# Side-chain replacements in a nanobody against a Macrococcus sporulation protein

The target is a sporulation protein from Macrococcus, possibly a single domain of it: MFKNLLSSIGFDDVAVDTRINQQTYHPDDTIEGLIELKGNVNHIEYIEVQLIERTENQDDTSDFSTFDTVLNKVHLTPETGQDIHFQLDEKRDIQSIDNQFFIMTHVSISNSIDAYDEDEIFFSQS

The starting nanobody, numbered sequentially along its chain: QVQLVESGGGLVQPGGSLRLSCAASGFPFGKFVMNWVRQPPGKGLEWVSGISPDGSEKTYADSVEGRFTIIRDNDKKMVYLQMTSLKTEDTAVYYCAREYPDRGKKKRGILEVEGQGTQVTVSS

All structures and outcomes here are computed predictions, and none comes from measurement.

## 1. K106->L

The starting nanobody is our first working design. Its K106, here replaced by leucine, rests against target T66 and sits near the like charge of target R54.

The variant is a poorer predicted binder and is set aside. It cannot be placed reliably on the target, so contacts do not explain the loss. Removing an apparent repulsion is evidently not enough, perhaps because lysine suits these polar surroundings better than leucine.

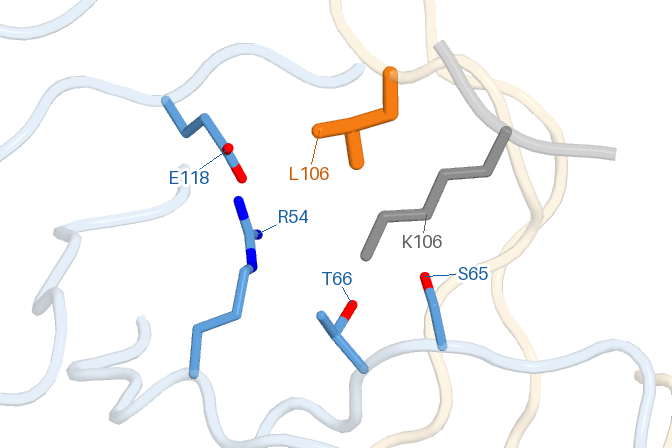
K106->L laid onto the earlier design's pose, with the old side chain gray, the new one orange, and target R54, S65, T66 and E118 blue. These views use one predicted model apiece and draw its polar contacts as dashes; a bond that most other predictions lack is treated as absent in the text.

## 2. Y100->N

Binder Y100 hydrogen-bonds to target Q50 and lays its ring against target M104 and Y116. This variant puts asparagine there.

The replacement is predicted to be damaging, and tyrosine stays. No dependable model of the complex emerges. Asparagine can still form hydrogen bonds, so the likelier deficit is the broad ring that covers the target's methionine and tyrosine.

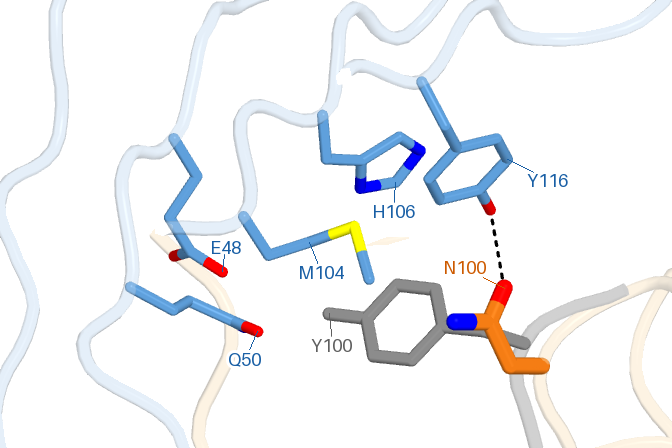
Y100->N beside target E48, Q50, M104, H106 and Y116.

## 3. R98->G

Glycine replaces binder R98, which forms a salt bridge with target E48 while lying close to the positive charge of target K73.

The result is a large predicted loss, and the working design is unchanged. The variant has no well-defined binding position. The bridge to E48 probably outweighs any repulsion from K73, and glycine may also loosen the base of the binder's long CDR3 loop.

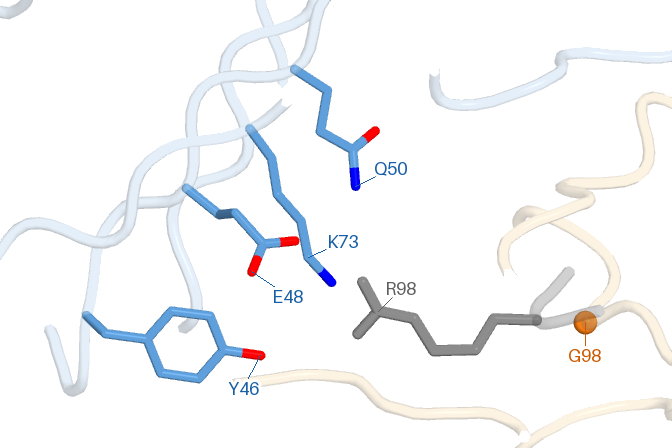
R98->G with target Y46, E48, Q50 and K73.

## 4. R98->P

The same binder arginine, paired with target E48, now becomes proline.

This variant is far inferior by the score and is dropped. Its placement is again uncertain. Proline restricts the backbone where glycine frees it, yet both fare badly, which points to what they share: the loss of a long, positively charged side chain.

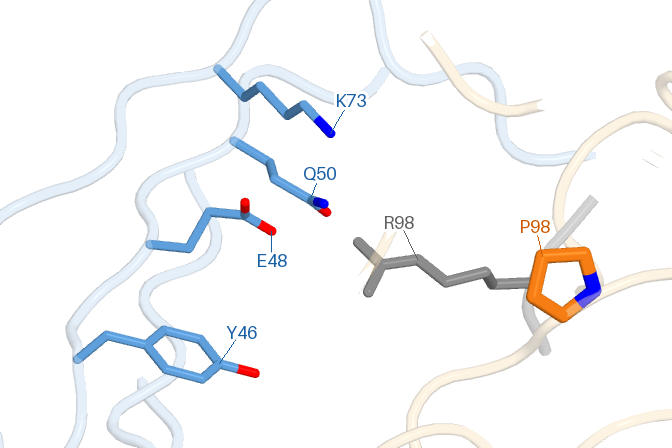
R98->P near target Y46, E48, Q50 and K73.

## 5. F27->W

Binder F27, in the CDR1 loop, has no consistent contact with the target. It is enlarged to tryptophan.

The variant outperforms the start in silico and becomes the working design. W27 lies against target Y46, presumably because the larger ring spans a gap that phenylalanine cannot. Elsewhere, binder Q3 now touches and hydrogen-bonds to target K73, while binder L45 loses its backbone hydrogen bond with target Q58.

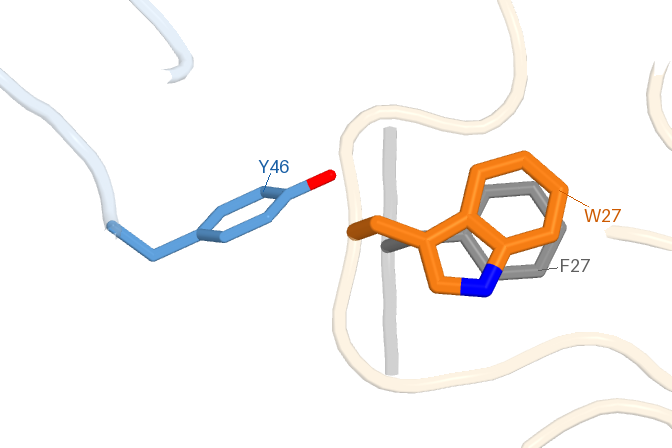
F27->W and target Y46.

## 6. G26->Q, R108->L and L111->S

Three binder residues change together. G26 grazes target Y46 and H75, and R108 leans on target D63 and F64. L111 nestles against target F64 and F67 and makes a backbone hydrogen bond with target D68.

The combination is predicted to be severely damaging, and none of it is kept. Q26 only brushes H75, L108 keeps F64 but loses D63, and S111 keeps F67 and the backbone bond but loses F64. Binder L45 regains its bond to target Q58, and binder E114 loses one to target R92. A small polar serine beside the target's phenylalanines is a plausible cause, but the replacements cannot be judged separately.

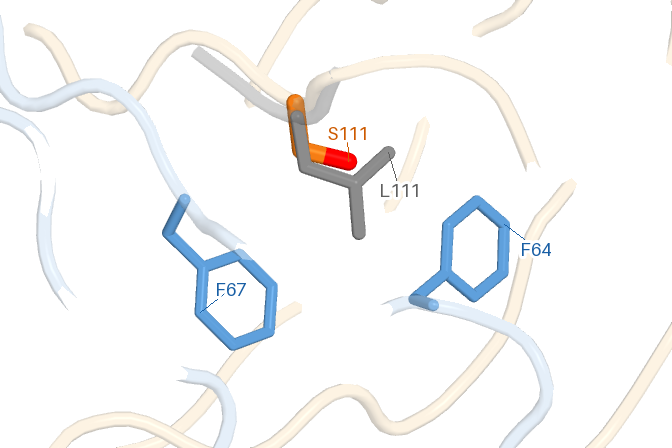
L111->S beside target F64 and F67.

## 7. G109->H

Histidine replaces binder G109, which only just reaches target F64.

The variant is a much poorer predicted binder, so glycine remains. H109 does settle against F64, and the binder's framework gains contacts with target N57 and Q58. However, binder E99 loses F64 and binder E114 loses target V70. The added ring may displace existing packing, or the loop may need a backbone shape that favors glycine.

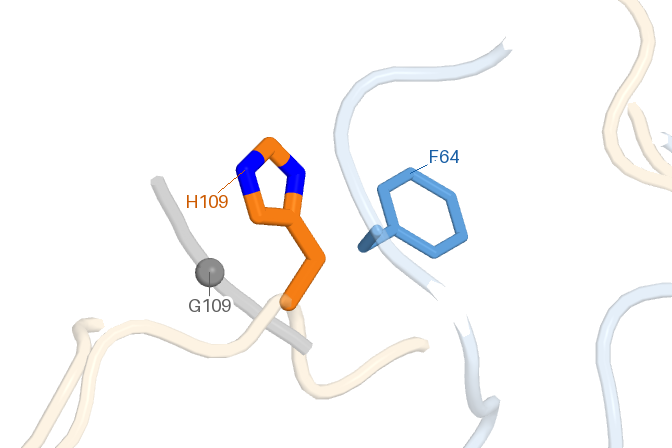
G109->H next to target F64.

## 8. R98->N

Binder R98, the salt-bridge partner of target E48, is changed to asparagine.

A large predicted loss follows, and arginine is retained. The complex cannot be modelled with confidence. Polarity alone seems insufficient here, since asparagine has neither the charge nor the reach of arginine.

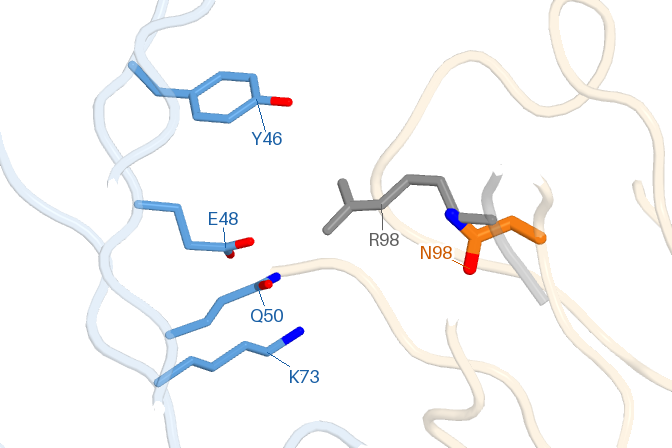
R98->N among target Y46, E48, Q50 and K73.

## 9. P53->Q

Binder P53, in CDR2, makes no lasting contact with the target. Glutamine takes its place.

The replacement is predicted to be advantageous and joins W27 in the working design. Q53 does not engage the target either, but binder K31 gains a hydrogen bond to target S108. The effect is probably indirect, with removal of the proline letting neighboring loops settle differently.

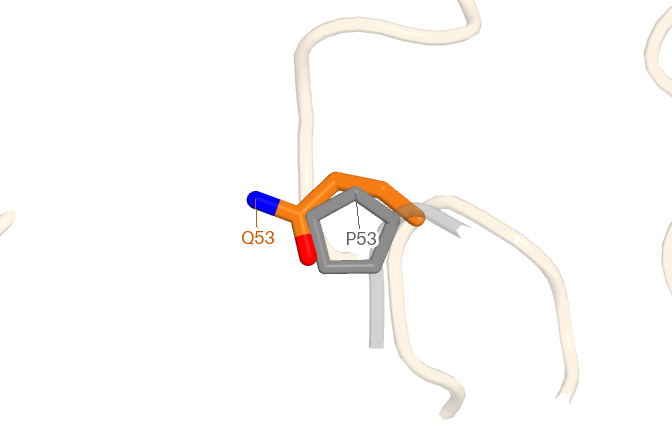
P53->Q, with no target residue close enough to be drawn.

## 10. V113->W

Binder V113 pairs with target D68 and V70 through backbone-to-backbone hydrogen bonds. This variant gives it a tryptophan side chain.

It underperforms in silico and is not carried forward. W113 preserves the backbone bonds, hydrogen-bonds to target T69, and presses against T69 and target R92. These added contacts do not account for the loss. Possibly the compact, beta-branched valine better supports the extended backbone needed for pairing.

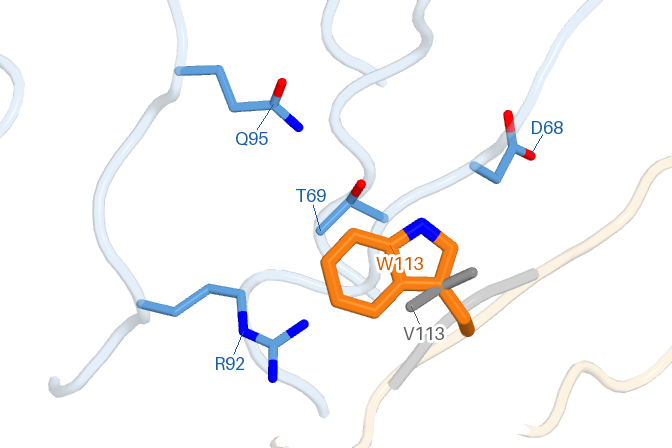
V113->W with target D68, T69, R92 and Q95.

## 11. R98->Q, E112->N and V113->Q

In the working design, binder R98 bridges to target E48 and also hydrogen-bonds to target Q50. Binder E112 bonds to the same Q50 and touches target D68 and V70, the backbone partners of binder V113. All three are replaced at once.

The variant is far inferior by the score and is discarded. It has no trustworthy bound arrangement to inspect. Losing R98 could be enough, given the earlier variants, so this says little about positions 112 and 113 individually.

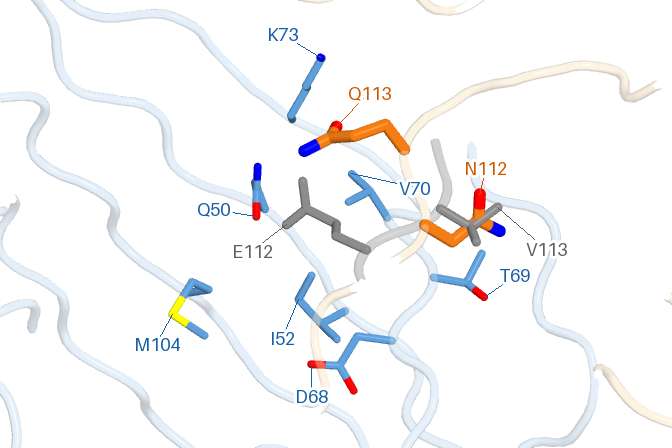
E112->N and V113->Q, with target residues including Q50, D68, T69 and V70.

## 12. Y100->F

Binder Y100 now lies against target M104, H106 and Y116. Phenylalanine removes only its hydroxyl.

The replacement is predicted to be tolerated, with essentially no change, and the working design keeps tyrosine. F100 holds on to H106 and Y116, though not M104. Set beside the loss with asparagine, this suggests that the ring matters and the hydroxyl is dispensable.

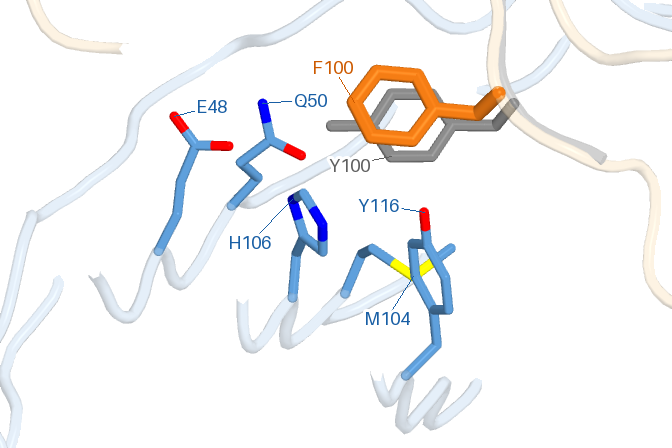
Y100->F near target E48, Q50, M104, H106 and Y116.

## 13. F29->L

Leucine replaces binder F29, a CDR1 residue without a regular partner on the target.

The two designs come out about level in silico, so the working design stands. L29 also stays clear of the interface. Either hydrophobic side chain can probably serve whatever role this position has within the nanobody.

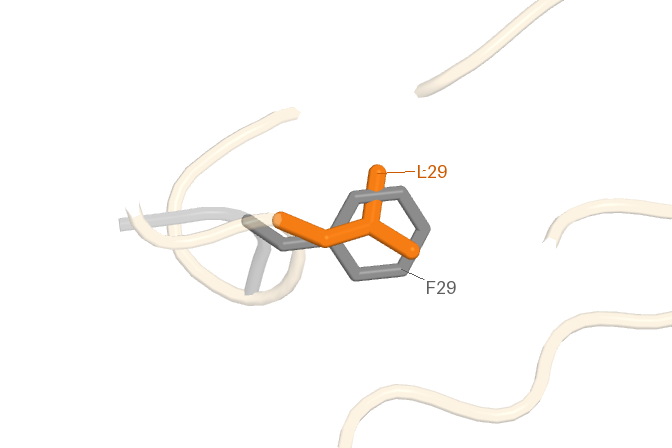
F29->L, with no target residue near enough to appear.

## 14. K107->L

Binder K107 lies along D63 and S65 in a target loop. It is changed to leucine.

This is a predicted loss, and lysine stays. L107 makes no persistent contact, and binder E112 no longer touches target D68. Binder R103 gains a salt bridge with target E118 but also approaches the like charge of target R54. Lysine likely suits this acidic, polar loop better than a hydrocarbon side chain does.

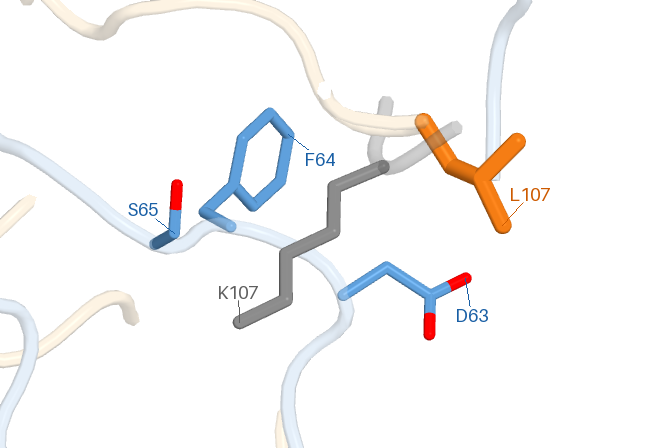
K107->L beside target D63, F64 and S65.

## 15. R98->Y

Tyrosine replaces binder R98, which engages target E48 and Q50.

The variant underperforms by a wide margin in silico and is not adopted. Y98 finds no stable partner, and the nanobody shifts. Its framework gains hydrogen bonds to target N57, Q58 and Q95, while binder Q3 leaves target K73 and H75. Bulk apparently cannot stand in for the charge pair.

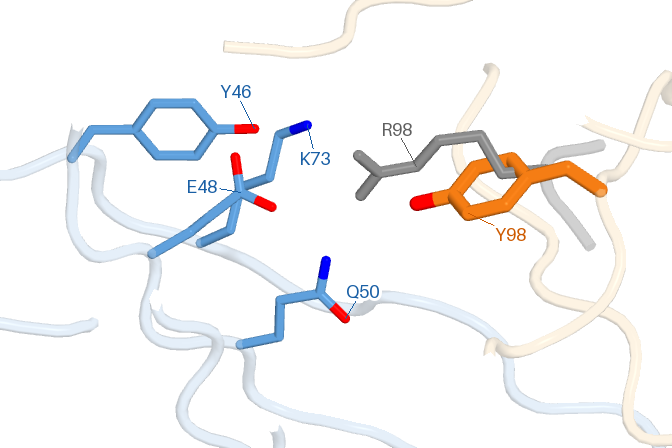
R98->Y with target Y46, E48, Q50 and K73.

## 16. R98->H

Binder R98, with its links to target E48 and Q50, is exchanged for histidine.

The replacement is predicted to be strongly damaging, leaving the working design as it is. H98 does not hold the target, and the nanobody again moves. Binder Q3 loses target K73 and H75, and binder R103 nears the positive target R54. Histidine is short and mostly uncharged at neutral pH, so it probably cannot reproduce the salt bridge.

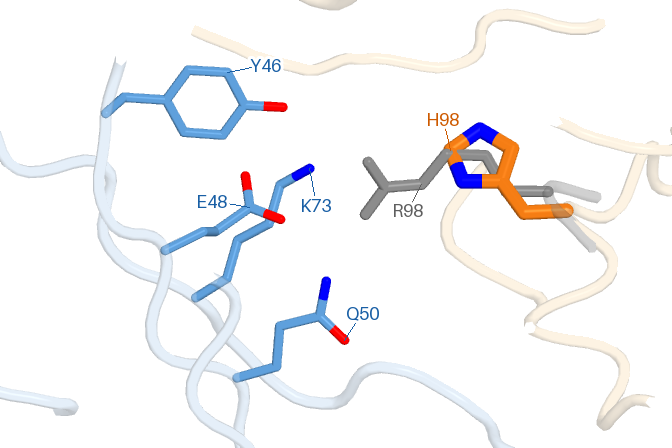
R98->H near target Y46, E48, Q50 and K73.

## 17. P28->T, Y100->F and R103->P

Binder P28 rests on target Y46, and binder Y100 covers target M104, H106 and Y116. Binder R103 lies against that same Y116 and hydrogen-bonds to its backbone. This variant replaces all three.

It is a better predicted binder and becomes the working design. T28 only skims target E45, Y46 and S108, F100 keeps M104 and H106, and P103 has no sustained target contact. Binder K31 trades its hydrogen bond to target S108 for one to the backbone of target S112, and settles against target D114. Binder Q3 loses its bond to target H75.

The replaced residues lose contacts, so their own interactions do not explain the gain. Y100->F alone makes little difference, which points to the other replacements or to the combination. Moving a proline from one loop to another may change how both sit, but no single replacement can be credited.

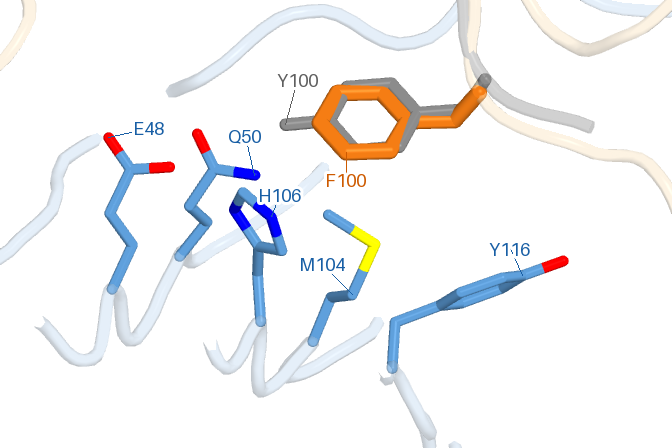
Y100->F among target E48, Q50, M104, H106 and Y116.

## The best design and what the target wants

The best design carries F27->W, P28->T, P53->Q, Y100->F and R103->P. It is a far better predicted binder than the start, and its interface is modelled with confidence.

Its sequence is: QVQLVESGGGLVQPGGSLRLSCAASGWTFGKFVMNWVRQPPGKGLEWVSGISQDGSEKTYADSVEGRFTIIRDNDKKMVYLQMTSLKTEDTAVYYCAREFPDPGKKKRGILEVEGQGTQVTVSS

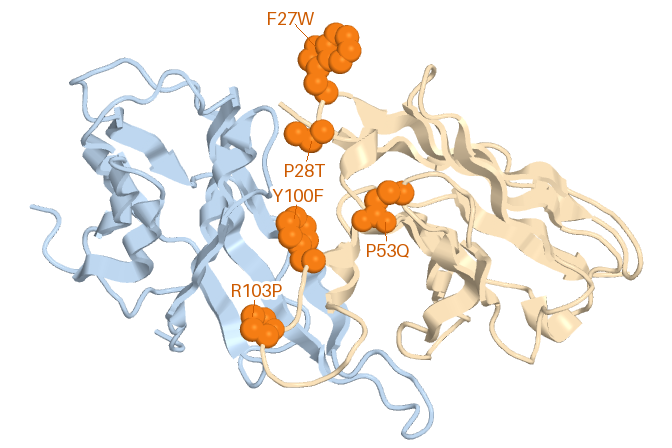
The whole final complex, with the target pale blue, the binder pale orange, and side chains that differ from the start as orange spheres.

Above all, the predictions favor arginine at binder position 98, where it reaches target E48 and Q50 despite the nearby target K73. They also favor an aromatic ring at binder position 100, over target M104 and H106, with or without a hydroxyl. Tryptophan is preferred at position 27, although its contact with target Y46 is not a steady feature of the final model. Glutamine at position 53 seems to help indirectly.

The end of CDR3 carries much of the remaining modelled interface. Binder L111 and V113 pair their backbones with the target strand at D68 and V70, binder E112 bonds to target Q50, and binder E114 bridges to target K73. Hydrophobic binder residues V37, L45, W47 and L111 gather around target F64 and F67. Binder K31 supplies a positive partner for target D114. Most of these roles are read from the structure and are not tested by single replacements.

The predictions disfavor every replacement tried for binder R98, a small polar residue at 100, leucine in place of K106 or K107, and bulky rings at G109 or V113. They favor preserving the charge pairs, aromatic packing and backbone pairing already in place over simply adding contacts.